User: A tyrosine sits among charged residues on a helix of my target, Arabidopsis thaliana NADPH-dependent diflavin oxidoreductase 1 (ATR3). What does a nanobody need at this site?

Target: KPDCFLKMTRNEVLTKAESTKDVRHFEFQFVSSTIEYEVGDVVELLPSQNSSVVDAFIERCGLDPESFITVGPRETENSSFSEEMITQIPIKLKTFVELTMDVTSASPRRYFFEIMSFYATAEHEKERLQYFASPEGRDDLYNYNQKERRSILEVLEDFPSVQIPFDWLVQLVPPLKPRAFSISSSPLAHPAAVHLTVSIVSWITPYKRTRKGLCSSWLASLAPEQEVNIPVWFHKGSLPAPSQSLP

Starting nanobody: QVQLQESGGGLVQPGGSLRLSCAASGFTFEDYAMHWVRQAPGEGREWVSEISYSGGRTYYADSVKGRFTIARDNVKNTLYLLMDSLKSDDTAVYYCARETSYWSIPDDFDSWGQGTQVTVSS

Predicted starting complex, target first:
């Protein structure tokens, strides 16, 4: 449940054309309602996932994007499931995936590979997945998955015989999480606005794959004339000292 | 709920040794790479060391190579940092950190302990 919605009104590149860094100044205005904040507060924005990647995930899993689903509560110790995934009324499957399941940037955990092994029909895939889930394969799994920062979709594409039921996918795919940014504007100077200064992050993995930060690259791709309402949460910038029991 | 609890810090003379421990609970410890990060007074956080899921691969910052050893015990759900040949520059709060699965930088870690103070003074 977001605190409110923001709409982008400015996207300005701050770095010079010859720079290897990409730093942007973004300006947003409140949509419908306003939230009071102070200088130094933090705003969390829920990023939009690339629609073509979401479509590819749905197709890869043999699902109907237009079907209606209902998601109930689950008891979880090793699940990625969150209460934000619970629905009271049916929603379209594609809408649910877009809003709640991180299919583009989060890496799956070992249990996902174990479950994949049960649903693999090609023997070489089943053997490889069992190896990754085993004690002998743990460090190779780390190199394959975590060090390469593979997404859920990328892992599923490497094991094409695997067909996981949607009930399992809801439990095991990491939830899409908002990303936090420090607010650079003062509400005294800009009472109906929020400004952010954001570095657009990218890096290269050991196997030479280029990765980009989901939220920063998505923000960079938005144009002010687009009618995109961004769900946001505000948090105070003042927190207990680091020597306290902070998460 | 994920919990990380550091211990073993203290006051030690230059050249001395300490062993830090980090007790982990609330998650499947052996499924996560673990890290040590330190913060000296008035400075930003500095990555110190990383260990793979089983402990078969370890990585160190140049500033501590050859002096520090990271280890883990997946039966006891405990991460360790063995610190030898301590220098005054090693004075810092040392944090145990769990590597994230979410690649939306800026933070490579999704869980931290409260830290344990290491002070090296003559």
């Amino acid at each position: 449940k977001p605190d409110c919605f923001l709409k982008m009104t400015r996207n300005e590149v701050l770095t010079k054309a010859e720079s290897t860094k990409d730093v942007r100044h973004f300006e947003f205005q409140f949509v419908s309602s306003t939230i009071e904040y102070e200088v130094g507060d933090v705003v969390e924005l829920l990023p939009s996932q690339n629609s073509s990647v979401v479509d590819a995930f749905i197709e890869r899993c043999g699902l109907d994007p237009e079907s209606f689903i209902t998601v109930g509560p689950r008891e979880t110790e090793n699940s990625s499931f969150s209460e934000e995934m619970i629905t009271q009324i049916p929603i379209k499957l594609k809408t649910f995936v877009e809003l709640t399941m991180d299919v583009t940037s989060a890496s799956p955990r070992r249990y996902f590979f174990e479950i994949m092994s049960f649903y693999a029909t090609a023997e070489h895939e089943k053997e490889r997945l069992q190896y990754f889930a085993s004690p002998e394969g743990r460090d190779d799994l780390y190199n394959y998955n975590q060090k390469e920062r593979r997404s859920i979709l990328e892992v599923l594409e490497d094991f094409p015989s695997v067909q996981i039921p949607f009930d399992w996918l809801v439990q095991l795919v990491p939830p899409l999480k908002p990303r936090a940014f420090s607010i650079s504007s003062s509400p005294l100077a800009h009472p109906a606005a929020v400004h952010l200064t954001v570095s657009i992050v990218s890096w290269i993995t050991p196997y030479k794959r280029t990765r980009k930060g989901l939220c920063s690259s998505w923000l960079a791709s938005l144009a002010p004339e687009q009618e995109v309402n961004i769900p946001v949460w505000f948090h105070k910038g003042s927190l207990p000292a680091p020597s306290q029991s902070l998460p | 709920q994920v919990q990380l609890q550091e211990s073993g810090g203290g006051l030690v003379q230059p050249g001395g040794s300490l062993r830090l421990s980090c007790a982990a609970s609330g998650f499947t410890f052996e499924d996560y790479a673990m890290h040590w990060v330190r913060q000296a007074p008035g400075e930003g956080r500095e990555w110190v060391s990383e260990i793979s899921y089983s402990g078969g691969r370890t990585y160190y910052a140049d500033s501590v190579k050859g002096r520090f050893t990271i280890a883990r015990d997946n039966v006891k759900n405990t991460l360790y940092l063995l610190m030898d040949s301590l220098k005054s520059d090693d004075t810092a709060v040392y944090y145990c950190a769990r590597e994230t699965s979410y690649w939306s930088i800026p933070d490579d870690f999704d869980s931290w302990g409260q830290g344990t103070q290491v002070t090296v003074s003559s």

Model: That tyrosine is the target's Y142, which lies against binder A33, S52 and Y53 and hydrogen-bonds to binder E50 and E99. Numbering runs sequentially along each chain, without an antibody scheme. The structures and binding effects here may be plausible, but all are computed rather than measured.

User: Would you expect S104H, in CDR3, to help this binder engage the target?

Model: No, predicted engagement seems unaffected. Serine hydrogen-bonds to target R179. Histidine gives that up, resting against target S105, K212, G213 and L214 and bonding to the backbone there. The exchange apparently evens out, so the start remains the working design.

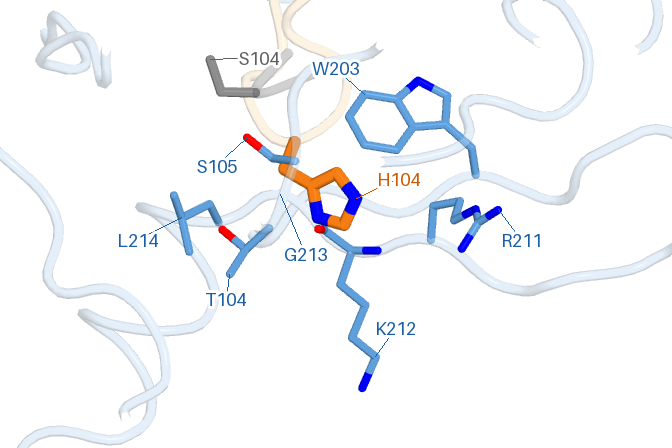
S104H near target S105, K212, G213 and L214, with the old side chain gray, the new one orange and target residues blue. In every panel, a dashed line is a polar contact in that particular model; a bond that most other predictions lack is treated as absent in the text.

User: After S104D, does the binder bind more or less avidly?

Model: Far more avidly, the prediction suggests. The hydrogen bond to target R179 becomes a salt bridge, and aspartate also bonds to target S105 and touches L214. Since histidine's new contacts bring no benefit, pairing a negative charge with the arginine is the likely cause. This candidate becomes the working design.

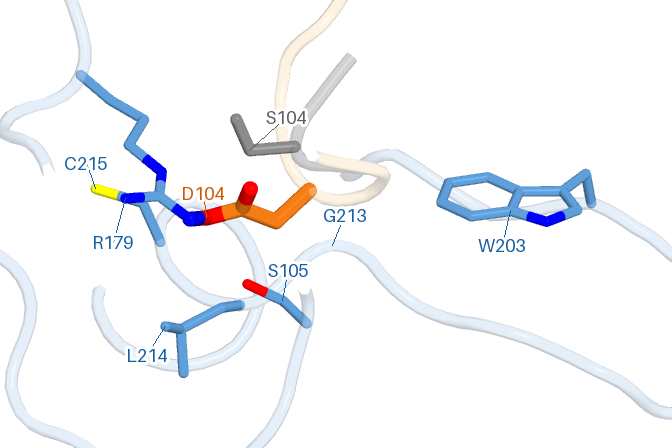
S104D with target S105, R179, L214 and C215.

User: Good or bad for binding: D31E in CDR1 with S101V in CDR3?

Model: Bad, as modelled. E31 keeps the salt bridges to target R110 and R138 but loses a backbone hydrogen bond to R109. V101 can only lean on that arginine, where serine hydrogen-bonds to it. The binder also shifts position. Neither swap can be blamed alone, and both are dropped.

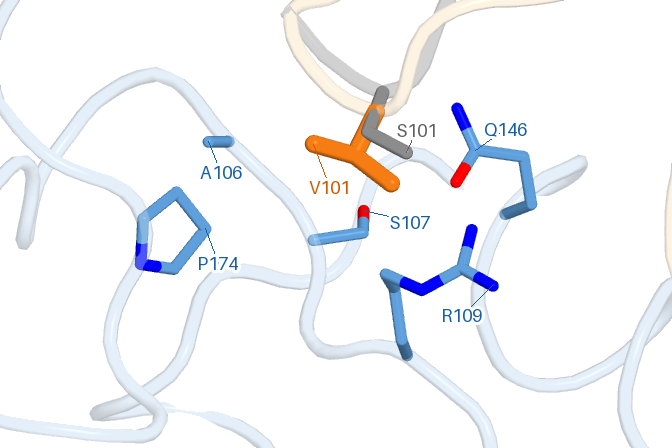
S101V with target S107, R109 and P174.

User: Would you expect E99S, in CDR3, to help?

Model: No, it is predicted to hinder engagement. Glutamate hydrogen-bonds to target Y142 and Q146, whereas serine only grazes Q146. It is probably too short to reach those partners, so E99 stays.

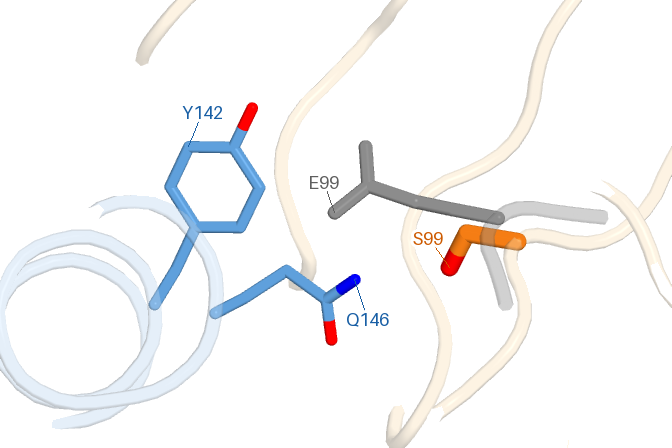
E99S with target Y142 and Q146.

User: After S101N and D107Y, both in CDR3, is binding more or less avid?

Model: More avid, by prediction. N101 keeps the backbone pairing with target S107 and adds a side-chain bond to that residue's backbone, while resting against target R109 instead of bonding to it. D107 has no lasting contact, and Y107 merely brushes target R149, S243 and S245. The asparagine offers the more visible explanation, but the effects aren't separated. Both enter the working design.

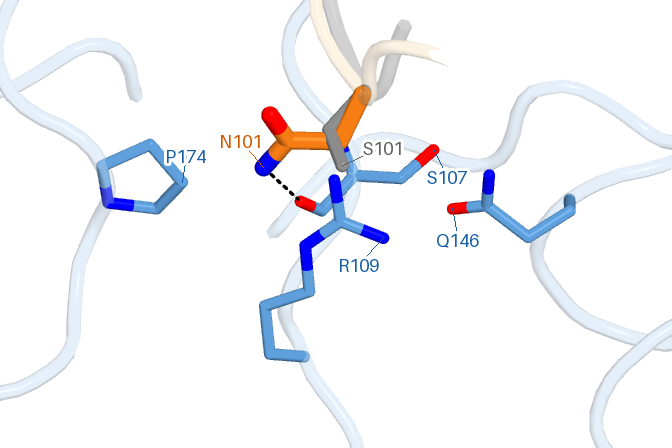
S101N with target S107, R109 and Q146.

User: Is P106V, in the same loop, good or bad for binding?

Model: Neither, as computed. Proline has no stable partner in the working design, while valine settles against target W203, Q244 and S245. Meanwhile, binder I105 loses touch with target V201, which may cancel any gain. P106 stays.

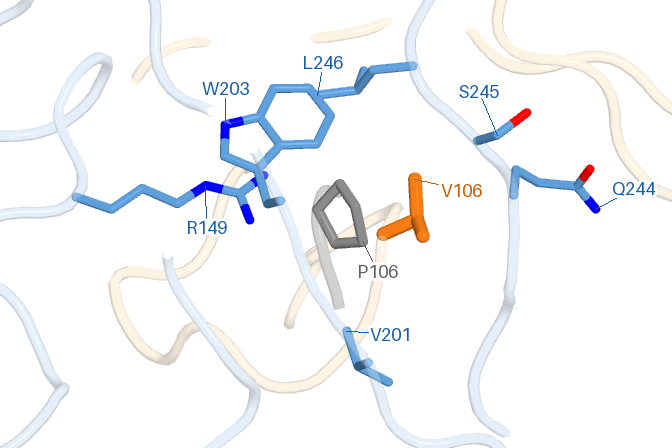
P106V with target W203, Q244 and S245.

User: Should N101S together with D104S help engagement?

Model: No, the pair is expected to hinder it severely. Restoring these serines removes the asparagine's side-chain bond to target S107 and the salt bridge to target R179. The candidate cannot be placed reliably on the target, so its contacts are unknown. The earlier S104D result suggests that the lost charge matters, though both swaps may contribute. Neither is kept.

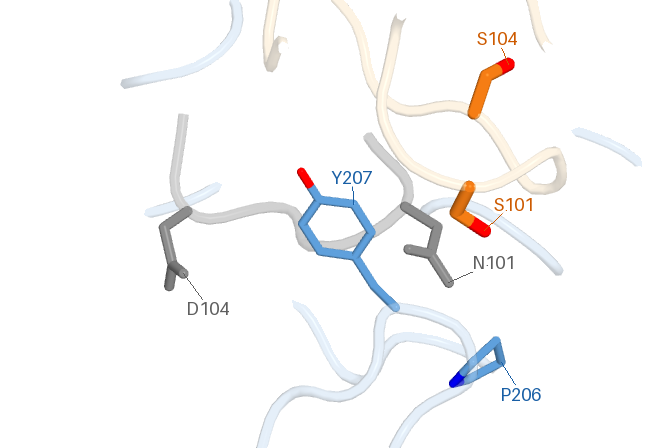
N101S and D104S, with the old binder laid onto the new pose and target P206 and Y207 drawn.

User: With I105F in CDR3, does the binder hold on more or less avidly?

Model: More avidly, it seems from the prediction. Both side chains lie against target V201, and the larger ring may cover that hydrophobic spot better. Elsewhere, binder E99 gains a salt bridge to target R149 and loses its bond to Y142, while binder D104 loses a bond to the backbone of target L214. The contacts don't single out a cause. F105 joins the working design.

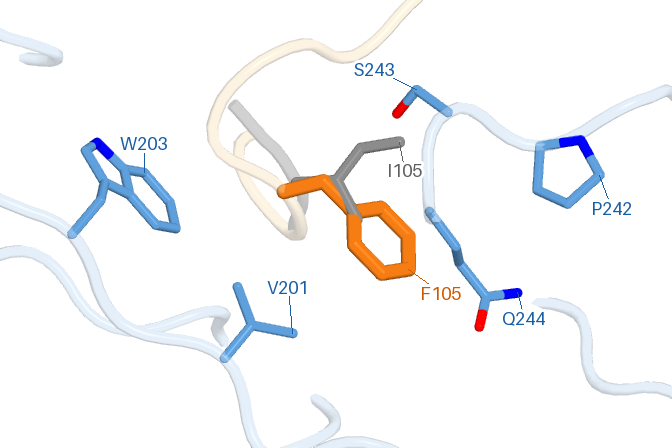
I105F with target V201, W203 and P242.

User: Good or bad: T100E, also in CDR3?

Model: Bad for predicted binding. Glutamate preserves the backbone hydrogen bond to target Q146 and adds a salt bridge to K177, but binder W103 stops resting on target S107. Perhaps accommodating a long, charged side chain costs more than the bridge returns. The swap is dropped.

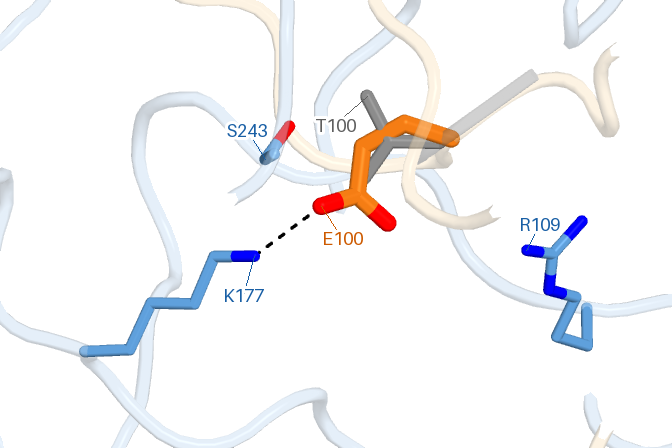
T100E with target R109, K177 and S243.

User: Would you expect T100S to help?

Model: No, modelled engagement is about the same. Serine makes the same backbone bond to target Q146. Binder Y32 gains a hydrogen bond to target R109, while binder N101 loses some contact with target S107 and R109, possibly an even trade. The working design is unchanged.

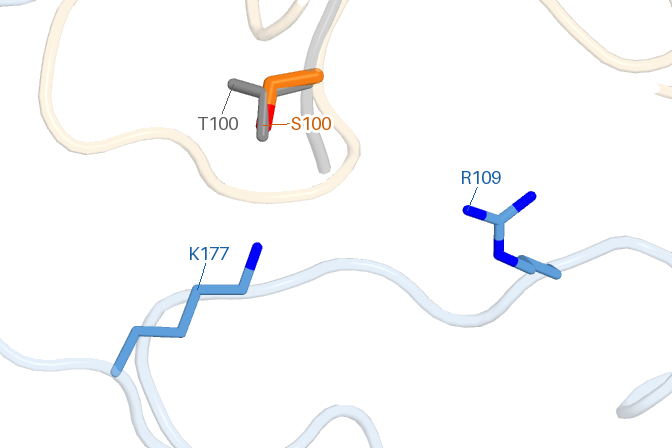
T100S with target R109 and K177.

User: And after T100G, is binding more or less avid?

Model: Slightly more avid, as predicted. The backbone bond to target Q146 persists, and no change in contacts explains the gain. Glycine allows backbone angles that threonine disfavors, so the loop may sit a little more easily. G100 is carried forward.

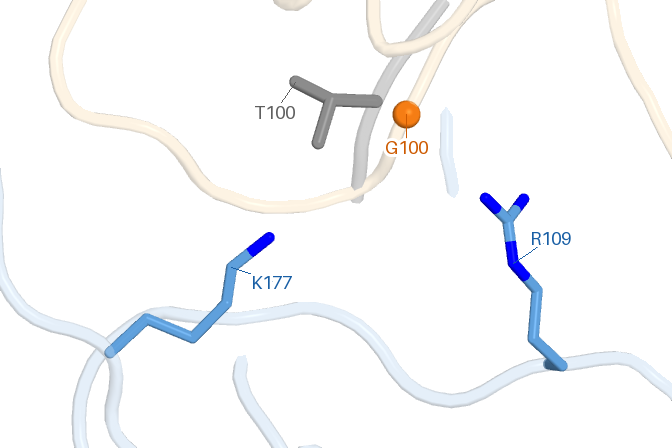
T100G with target R109 and K177.

User: Is F105V good or bad for binding?

Model: Neither good nor bad in the prediction. Phenylalanine sits against target V201, while valine only skims V201 and W203. New contacts elsewhere, including a salt bridge from binder E30 to target R138, may compensate. Because valine roughly matches phenylalanine, size alone cannot explain the ring's advantage over isoleucine. F105 stays.

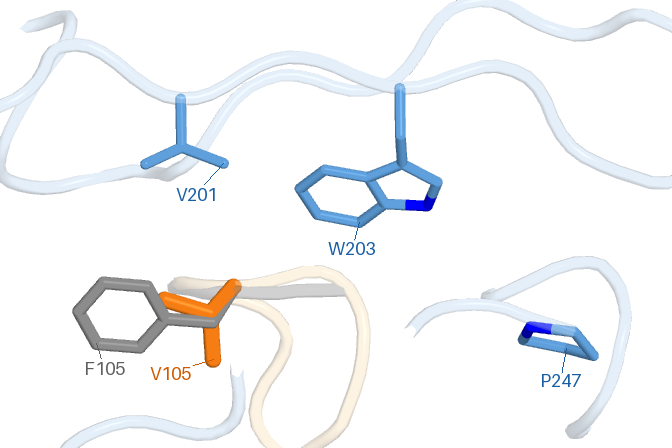
F105V with target V201, W203 and P247.

User: Would T28D, in CDR1, help the binder engage?

Model: No, computed engagement looks unaffected. Neither residue makes a consistent contact with the target, although contacts elsewhere rearrange. An added negative charge seems to offer little without a partner, so T28 stays.

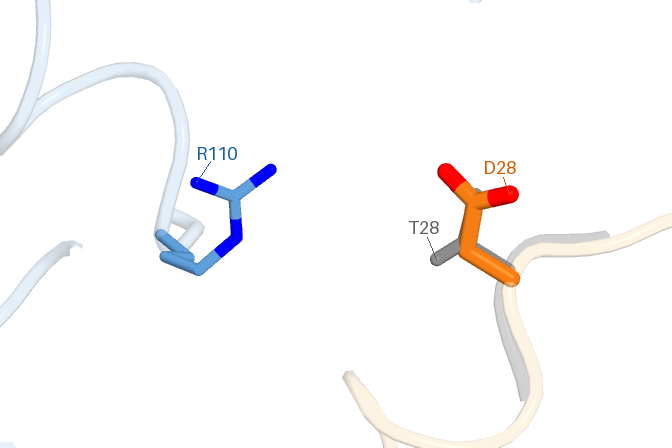
T28D with target R110.

User: After Y53E, in CDR2, does it bind more or less avidly?

Model: Less avidly, according to the prediction. Tyrosine lies across target R138, L141 and Y142, and hydrogen-bonds to Q146 and, through its backbone, D139. Glutamate contacts only R138, forming a salt bridge. Binder S54 and G56 also lose their backbone bonds to target D139, and binder R57 its bridge to target D140. The ring probably seats the whole loop on this helix, and Y53 is retained.

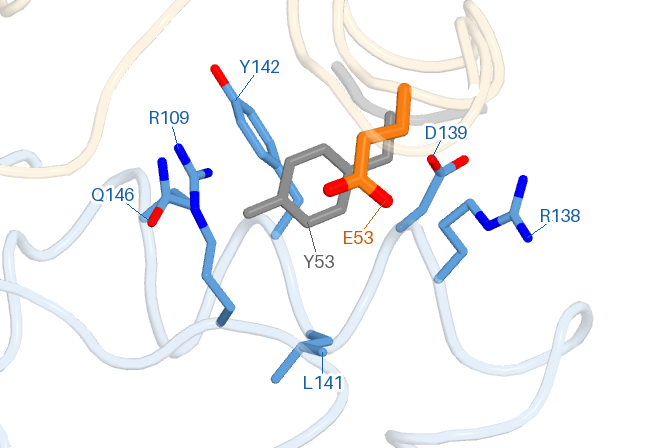
Y53E with target R138, D139, L141, Y142 and Q146.

User: Which candidate comes out best overall?

Model: The one carrying T100G, S101N, D104 from the S104D swap, I105F and D107Y. It is predicted to bind far better than the start, with a confidently modelled interface.

Its sequence: QVQLQESGGGLVQPGGSLRLSCAASGFTFEDYAMHWVRQAPGEGREWVSEISYSGGRTYYADSVKGRFTIARDNVKNTLYLLMDSLKSDDTAVYYCAREGNYWDFPYDFDSWGQGTQVTVSS

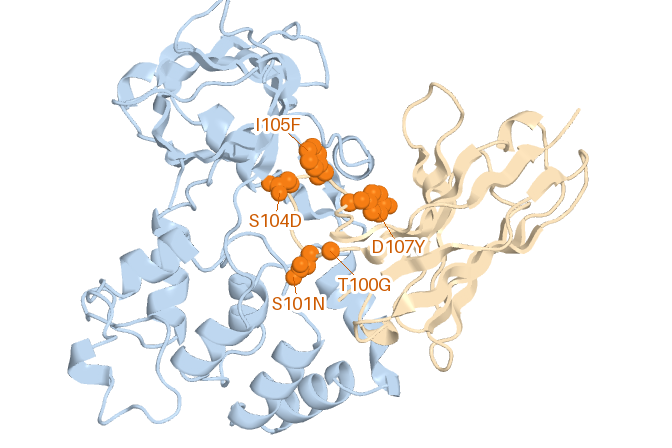
The whole final complex, with the target pale blue, the binder pale orange and side chains that differ from the start as orange spheres.

User: So what does this target want from a binder?

Model: Most clearly, the predictions favor aspartate at binder position 104, facing target R179. They also favor tyrosine at 53 against the helix bearing target Y142, and glutamate at 99, long enough to reach target Q146 and R149. Position 100 bonds through its backbone and suits a small residue, with glycine slightly ahead. Asparagine at 101, beside target S107, is favored in company with tyrosine at 107. At 105, near target V201, phenylalanine is preferred to isoleucine, though valine does about as well as the ring. Binder Y102 and W103 supply broad aromatic contact, but no candidate varies them.

The predictions argue against shortening binder E99, combining D31E with S101V, or returning both 101 and 104 to serine. They also discourage adding acids simply because the site is rich in arginine and lysine: glutamate at 53 or 100 gains a salt bridge, yet loses existing packing and lowers expected binding.